The target was the enamine/imine deaminase of the Rhizobium/Agrobacterium group.

Target sequence: MAIEHLPVDEASPLQTVHIIGQIASTTIGAGVGAQTIEILDRIDALLSDAGTDRSELVQANIWLRDLKAFGEMNTVWERWVTPGATPRRTTFEDCDLPRLCDIRVDVIAWRKTQGFEPT

Starting nanobody (VHH), numbered sequentially along the chain: EVQLLESGGGEVQPGGSLRLSCAASGFTLSSDEMSWYRQAPGKQREWVSVINPQGKTGYAESVKGRFTISRDNAKNTLYLQMSSLRAEDTAVYYCARYGTSPGRKPHYSWGQGTLVTVKP

Backbone model:
């Protein structure tokens, strides 16, 4: 009987990475565009620390204090996401965000299970 | 296959009204975030209005109080009721969907647009 080996990548399950509750700290009070830029930069760093990146995003939930800011938020978002690999997104209104906070973002991304080698 | 087909554009006098329609196929319209955009000659495409899956709506300041986004889930159709139209509302209007496609490649899907001309 011939010995067959599955590729290591095929046997490696995926995990989800959850980055929750991201709000601006340095740009609070500076409007939704600036706050979105800060939050997405922080999400990039958190994804990298978790061993993944924005091209692996599967879901984003965005809360805006007022949906009138949707266009400004979306302009920043579209420039940031990876073409062809953007997540599913839902934008909500939440007038109870912290004072001067205009946006909050949660994301979920795939990552290969840690501890499977080689890669 | 996802399709978005806009209609209802035309020529109108200032102060007039139009209702734009966007017939959707290939997905359930109420499951996705849906928007209207417009592009005037020589300008960048700008956001006009959004409706999210929960039915909450948002408007650009330039159209708030004059335009109403809505949908008819039974007909899988998005609407933009425009009233008190002004010359600066002249543009091609696009229906847009931000949702998932099969796999992990969600993109905005756009219709072909419908022209609204408000005579000066």
């Amino acid at each position: 009987m011939a010995i067959e080996h599955l590729p290591v990548d095929e046997a490696s399950p995926l995990q989800t990475v959850h980055i929750i509750g991201q709000i601006a700290s340095t740009t609070i009070g500076a409007g939704v565009g600036a706050q979105t830029i800060e939050i997405l930069d922080r999400i990039d760093a958190l994804l990298s620390d978790a061993g993944t990146d924005r091209s692996e995003l599967v879901q984003a939930n965005i809360w805006l204090r007022d949906l009138k800011a949707f266009g400004e938020m979306n302009t920043v978002w579209e420039r940031w996401v990876t073409p062809g690999a953007t997540p599913r997104r839902t934008t909500f209104e939440d007038c109870d965000l912290p004072r001067l906070c205009d946006i909050r973002v949660d994301v979920i991304a795939w990552r290969k299970t840690q501890g499977f080698e080689p890669t | 296959e996802v399709q978005l087909l806009e209609s209802g554009g035309g020529e109108v006098q200032p102060g007039g009204s139009l209702r734009l329609s966007c017939a959707a196929s290939g997905f359930t319209l109420s499951s996705d975030e849906m928007s209207w955009y417009r592009q005037a000659p020589g300008k960048q495409r700008e956001w006009v209005s959004v409706i999210n899956p929960q039915g909450k709506t948002g408007y650009a300041e330039s159209v708030k109080g004059r335009f109403t986004i809505s949908r008819d889930n039974a007909k899988n159709t998005l609407y933009l009721q425009m009233s008190s139209l002004r010359a600066e509302d002249t543009a091609v209007y696009y229906c847009a969907r931000y949702g998932t496609s099969p796999g992990r490649k969600p993109h905005y899907s756009w219709g072909q647009g419908t022209l609204v001309t408000v005579k000066p």

All structures and binding effects described here were computed, not measured.

For binding to the target, the first candidate, P102R+K105G, was predicted to be beneficial. In the binder's CDR3 loop, P102 had made no steady contact, whereas arginine formed a salt bridge with target E56, hydrogen-bonded to the S55 and L57 backbones and lay against E56, L57 and V58. G105 gave up the lysine's contact with target G84, but binder T100 and S101 gained contacts along target G84 to T86, suggesting that the loop had resettled. Both mutations were carried forward.

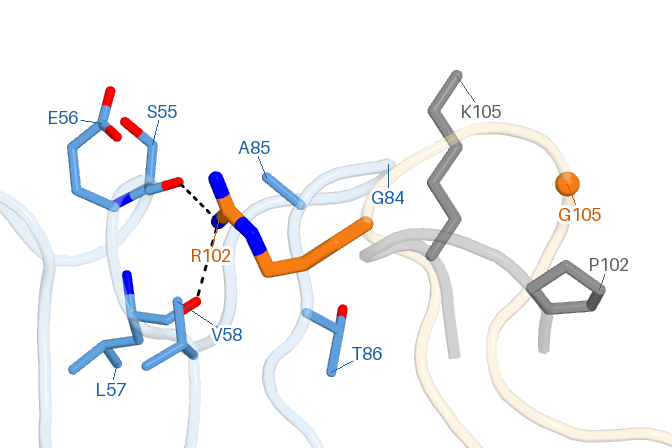
P102R+K105G near target S55 to V58 and G84 to T86, with old side chains gray, new ones orange and target residues blue. These views use one predicted model apiece and draw its polar contacts as dashes; the text counts only contacts that most of the models share.

The effect of Y98K+R102H on predicted target engagement was a large reduction relative to the running best. Binder Y98 had hydrogen-bonded to target W77 and rested against W77 and R89. Lysine kept the R89 contact and paired with target E78, but lost W77. H102 only grazed target R88, and the pose shifted. The new salt bridge apparently could not make up for the combined losses.

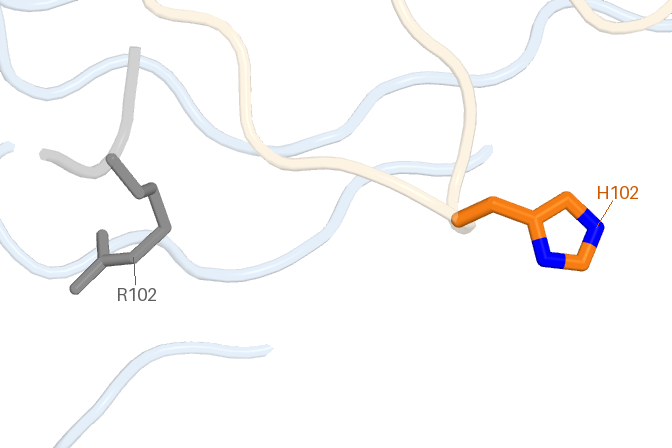
R102H, with the old binder superimposed on the new pose.

Our calculations indicated that S101T+G103R disfavored complex formation. Binder S101 had touched target G84 and hydrogen-bonded to A85 and T86, whereas threonine only brushed T86. R103, like the glycine before it, scarcely reached target G84. Neighboring binder T100 and R102 also lost hydrogen bonds to the target backbone, so the added bulk may have unseated the loop.

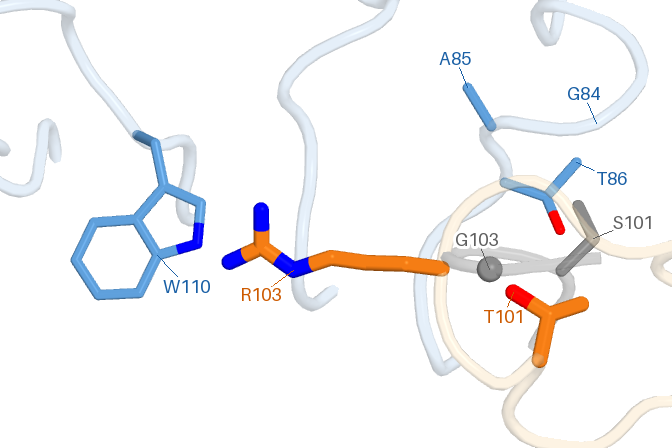
S101T+G103R beside target G84, A85, T86 and W110.

With V50A+G99A in the binder, predicted binding worsened sharply. V50 in CDR2 had packed against target F70, and G99 in CDR3 had lightly touched target P87. No reliable pose emerged, so the new contacts were unknown. Alanine might have been too short to cover target F70, or too restrictive in place of the flexible glycine.

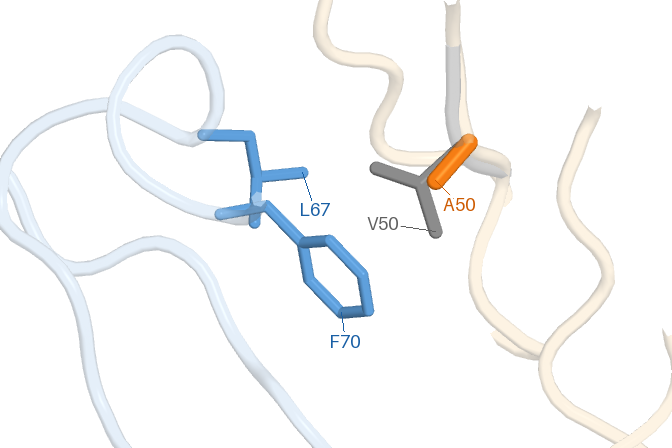
V50A placed on the earlier pose, near target L67 and F70.

For binding to the target, R102D+R104G was computed to be roughly neutral, and it was not kept. Aspartate lost the arginine's contacts with target S55 to V58, including the E56 salt bridge. Binder R104 had lacked a steady partner, and glycine only skimmed target G84. Tolerance of this charge reversal suggested that the R102 contacts mattered less than their appearance implied.

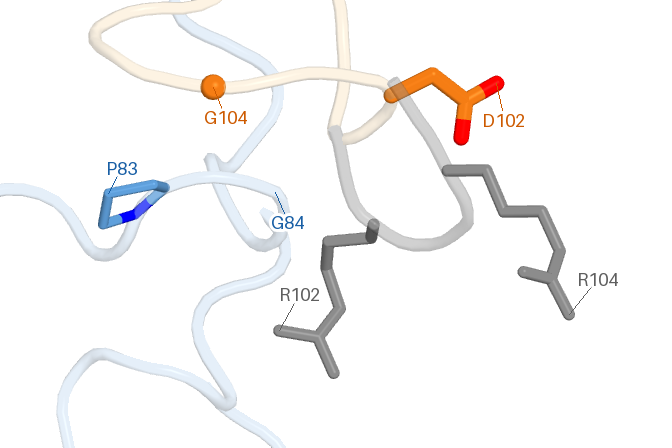
R102D+R104G near target P83 and G84, with the old binder superimposed on the new pose.

G58K+Y108L left modelled target engagement far below that of the running best. G58 in CDR2 had sat at the edge of target L67 and K68, while Y108 in CDR3 had hydrogen-bonded to target N74 and leaned on E78. The candidate could not be placed with confidence. Lysine may have been crowded or repelled beside target K68, and leucine lacks tyrosine's hydrogen-bonding hydroxyl.

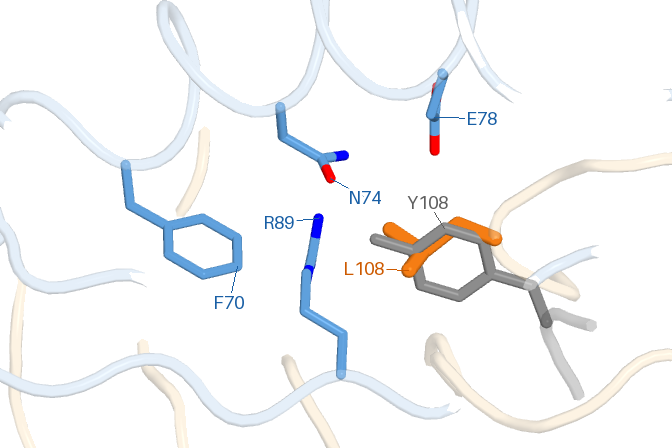
Y108L among target F70, N74, E78 and R89.

According to our calculations, S101Y+R102M disfavored complex formation. Neither new residue held a steady contact, so the serine's hydrogen bonds to target A85 and T86 disappeared along with the arginine's salt bridge to target E56. Binder D32 also lost its pairing with target R88. Tyrosine may have been too large for the serine's place against the target loop.

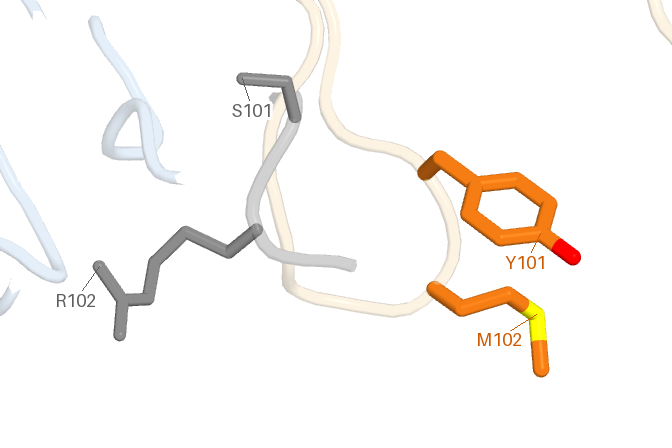
S101Y+R102M, with the old binder overlaid on the new pose.

With V50I+T100S in the binder, predicted binding improved. I50 packed against target F70 as valine had, and its extra carbon may have fitted the aromatic ring more closely. S100 lost the threonine's hydrogen bond to the target T86 backbone, but touched P87 as well as R88. The contributions of the two mutations were not separated, and this candidate became the running best.

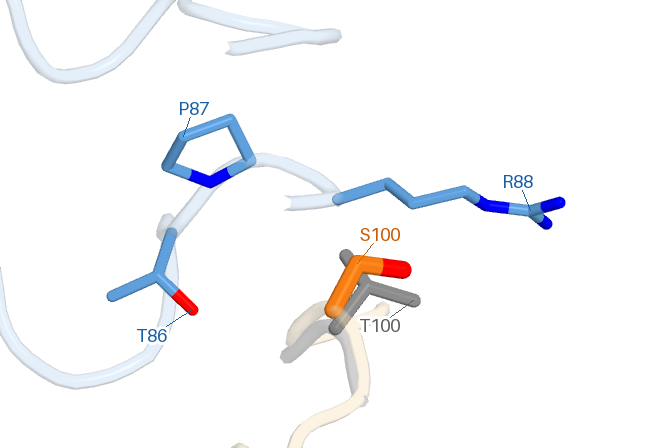
T100S beside target T86, P87 and R88.

For binding to the target, E33Y+Y59D was predicted to be strongly detrimental. E33 in CDR1 had formed a salt bridge with target R89, hydrogen-bonded to the side chain and backbone of T91, and touched F70. Binder Y59 had only grazed target K68. No dependable pose was obtained. Loss of the carboxylate was a plausible cause, although Y59D could also have contributed.

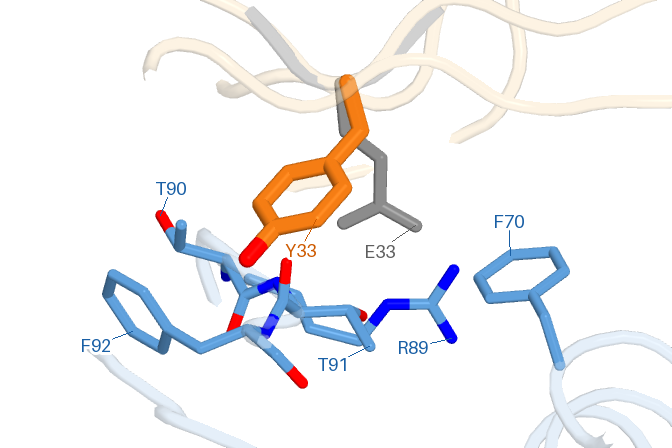
E33Y placed on the earlier pose, near target F70 and R89 to F92.

After I50V+N52L, computed target engagement was comparable to that of the running best, which was retained. V50 still contacted target F70. Leucine exchanged the asparagine's hydrogen bond to the target T91 backbone for packing against L67, T91 and F92, while binder Q54 left F92 and bonded to that backbone instead. The neighboring CDR2 residues thus appeared to trade roles.

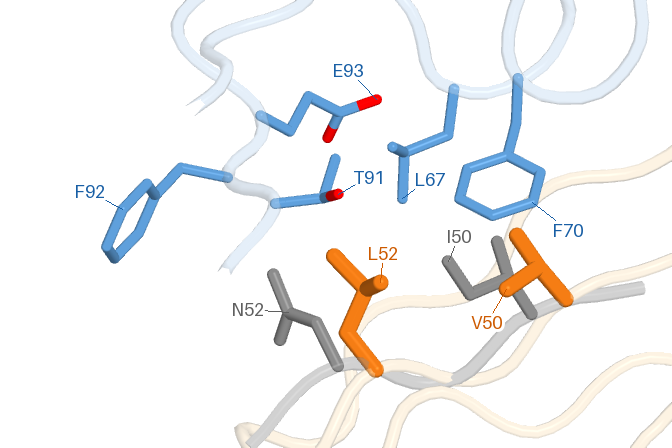
I50V+N52L among target L67, F70, T91, F92 and E93.

Our calculations indicated that S101I+G103P strongly disfavored complex formation. Binder S101 had held target T86 through both backbone and side-chain hydrogen bonds, and G103 had lightly touched target G84. Neither replacement made steady contact. A branched hydrophobic residue and a rigid proline may together have prevented CDR3 from following the target loop.

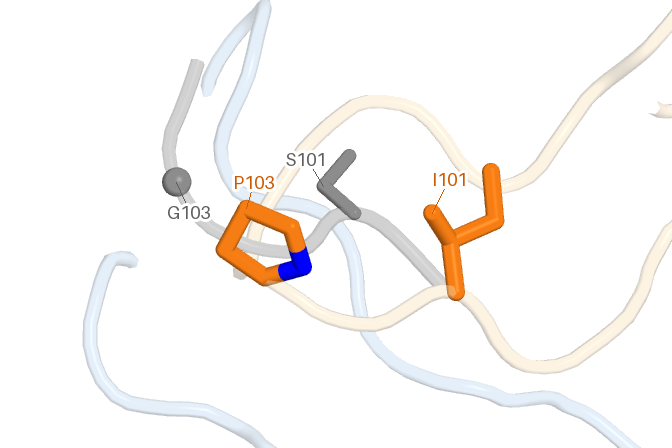
S101I+G103P, with the old binder superimposed on the new pose.

With R104L+H107Y in the binder, predicted binding worsened greatly. Position 104 had no steady contact before or after. H107 in CDR3 had hydrogen-bonded to target E78, and tyrosine lost that bond while keeping contact with E78 and T86 and adding V81. The missing bond may have mattered, but other contacts were gained, and the changes did not readily explain so large a drop.

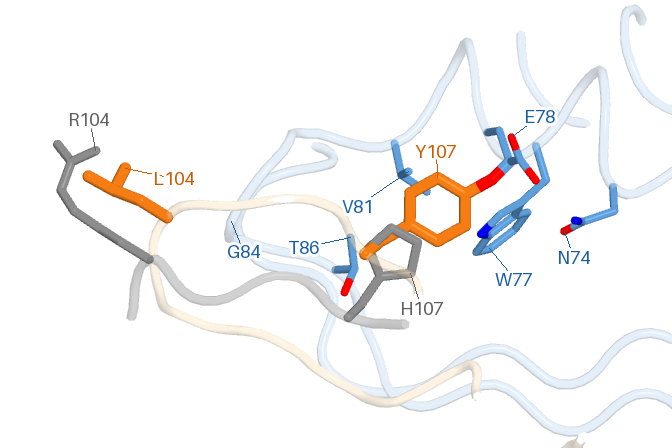
R104L+H107Y near target W77, E78, V81, G84 and T86.

For binding to the target, G58L+S101E was computed to be highly detrimental. Leucine added bulk where glycine had just reached target L67 and K68, and glutamate put a long, charged side chain where serine had bonded to target T86. Either could have disturbed the fit, but the pose was too uncertain to show how.

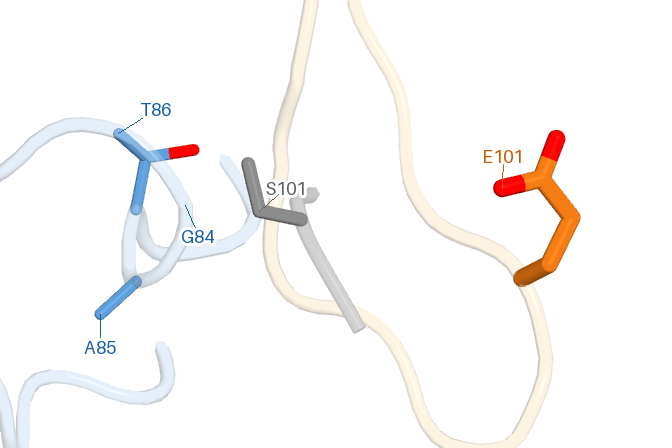
S101E placed on the earlier pose, beside target G84, A85 and T86.

S101I+H107R greatly reduced predicted target engagement relative to the running best. Isoleucine again lost the serine's contacts with target G84 and T86. Arginine touched target T86 but, despite its positive charge, did not engage E78 as histidine had. Binder S100 also lost contact with target R88. Charge alone therefore seemed insufficient at binder position 107.

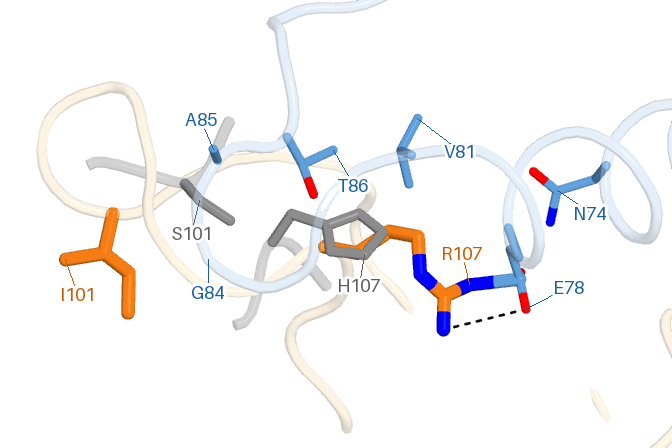
S101I+H107R near target E78, V81 and G84 to T86.

In our calculations, G58A+S101D was about neutral toward complex formation, and it was not carried forward. Alanine packed against target L67, which glycine had hardly reached, and binder Q54 gained a hydrogen bond to the target E93 backbone. Aspartate lost the serine's hold on target G84 and T86. Either the gains offset this and other losses, or a short polar residue was tolerable at binder position 101 without those contacts.

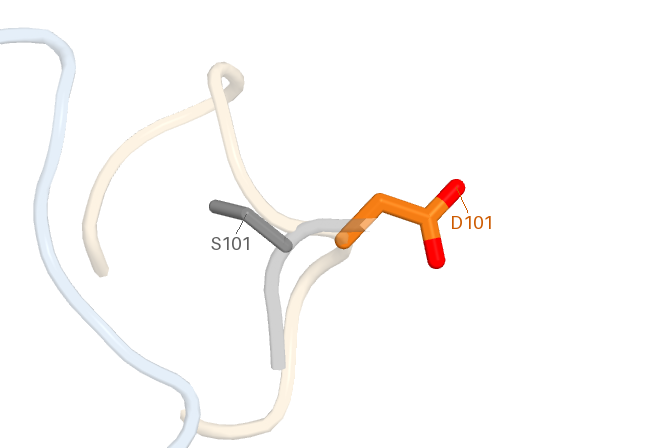
S101D, with the old binder overlaid on the new pose.

With E33F+H107S in the binder, modelled binding worsened markedly. The nanobody adopted a different pose, in which F33 lay against target I23, P98 and C101 in place of the glutamate's partners F70, R89 and T91. S107 retained none of the histidine's contacts with target E78 and T86. The result was consistent with these polar interactions helping to orient the binder.

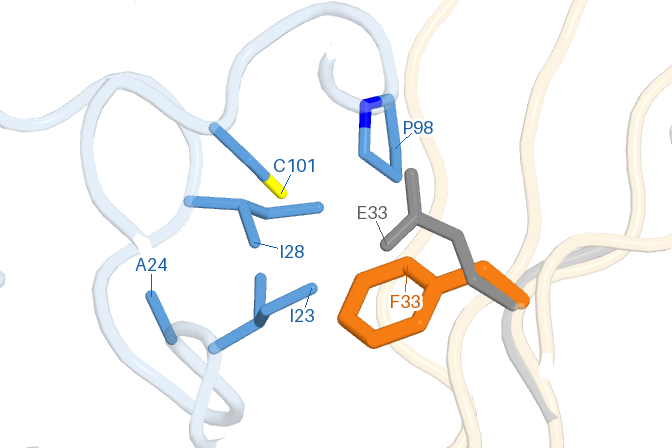
E33F near target I23, A24, I28, P98 and C101, with the old binder superimposed on the new pose.

For binding to the target, Q54D+Y98F was predicted to be severely detrimental. Aspartate lost the glutamine's packing against target F92. Phenylalanine lay against target W77 and R89 but, lacking a hydroxyl, could not hydrogen-bond to W77. That bond had also been lost with Y98K, suggesting that it mattered, although neither mutation was tested alone.

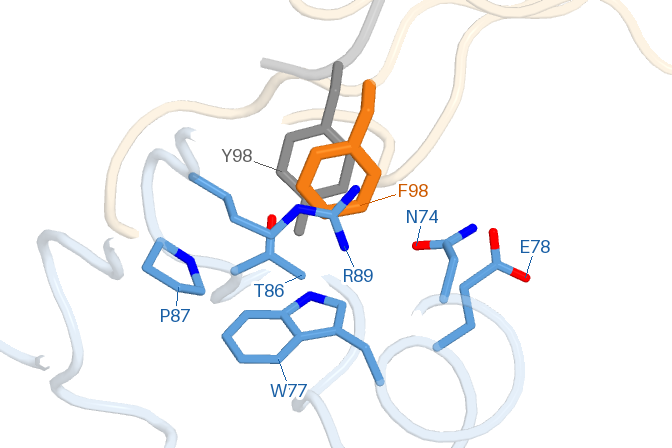
Y98F among target N74, W77, E78, P87 and R89.

The best design overall carried V50I+T100S+P102R+K105G and was predicted to bind far better than the starting nanobody, with a confidently modelled interface.

Final sequence: EVQLLESGGGEVQPGGSLRLSCAASGFTLSSDEMSWYRQAPGKQREWVSIINPQGKTGYAESVKGRFTISRDNAKNTLYLQMSSLRAEDTAVYYCARYGSSRGRGPHYSWGQGTLVTVKP

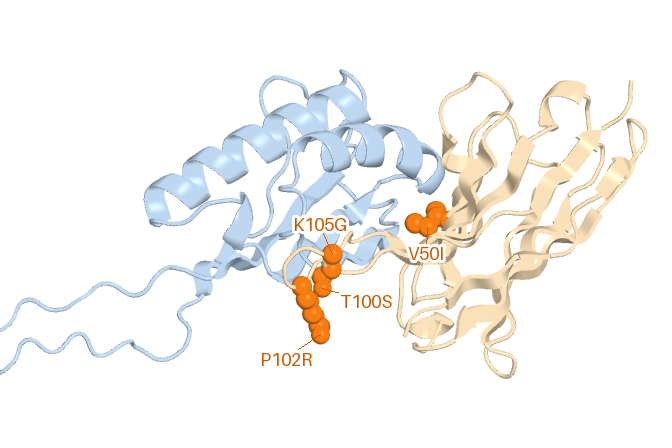
The whole final complex, with the target pale blue, the binder pale orange and side chains that differ from the start as orange spheres.

Overall, the predictions favored a binder that combined hydrophobic cover of target F70 with well-placed polar groups. Binder W47 and I50 supplied the cover, with valine also workable at position 50. The polar contacts came from a glutamate at binder position 33 facing target R89 and T91, a tyrosine at 98 facing target W77, a histidine at 107 facing target E78, and tyrosines at 37 and 108 facing target N74. Binder N52, P53, Q54 and K56 lined the target strand from T90 to E93, while small polar residues at binder positions 100 and 101 suited target G84 to R88. Binder R102 made no steady contact in the final model.

The predictions disfavored candidates with aromatic residues at binder position 33, alanines at 50 and 99, large side chains at 58 or 101, or replacements at 98, 107 and 108 that sacrificed hydrogen bonding. Because mutations were made in pairs, these preferences for individual positions remained inferences.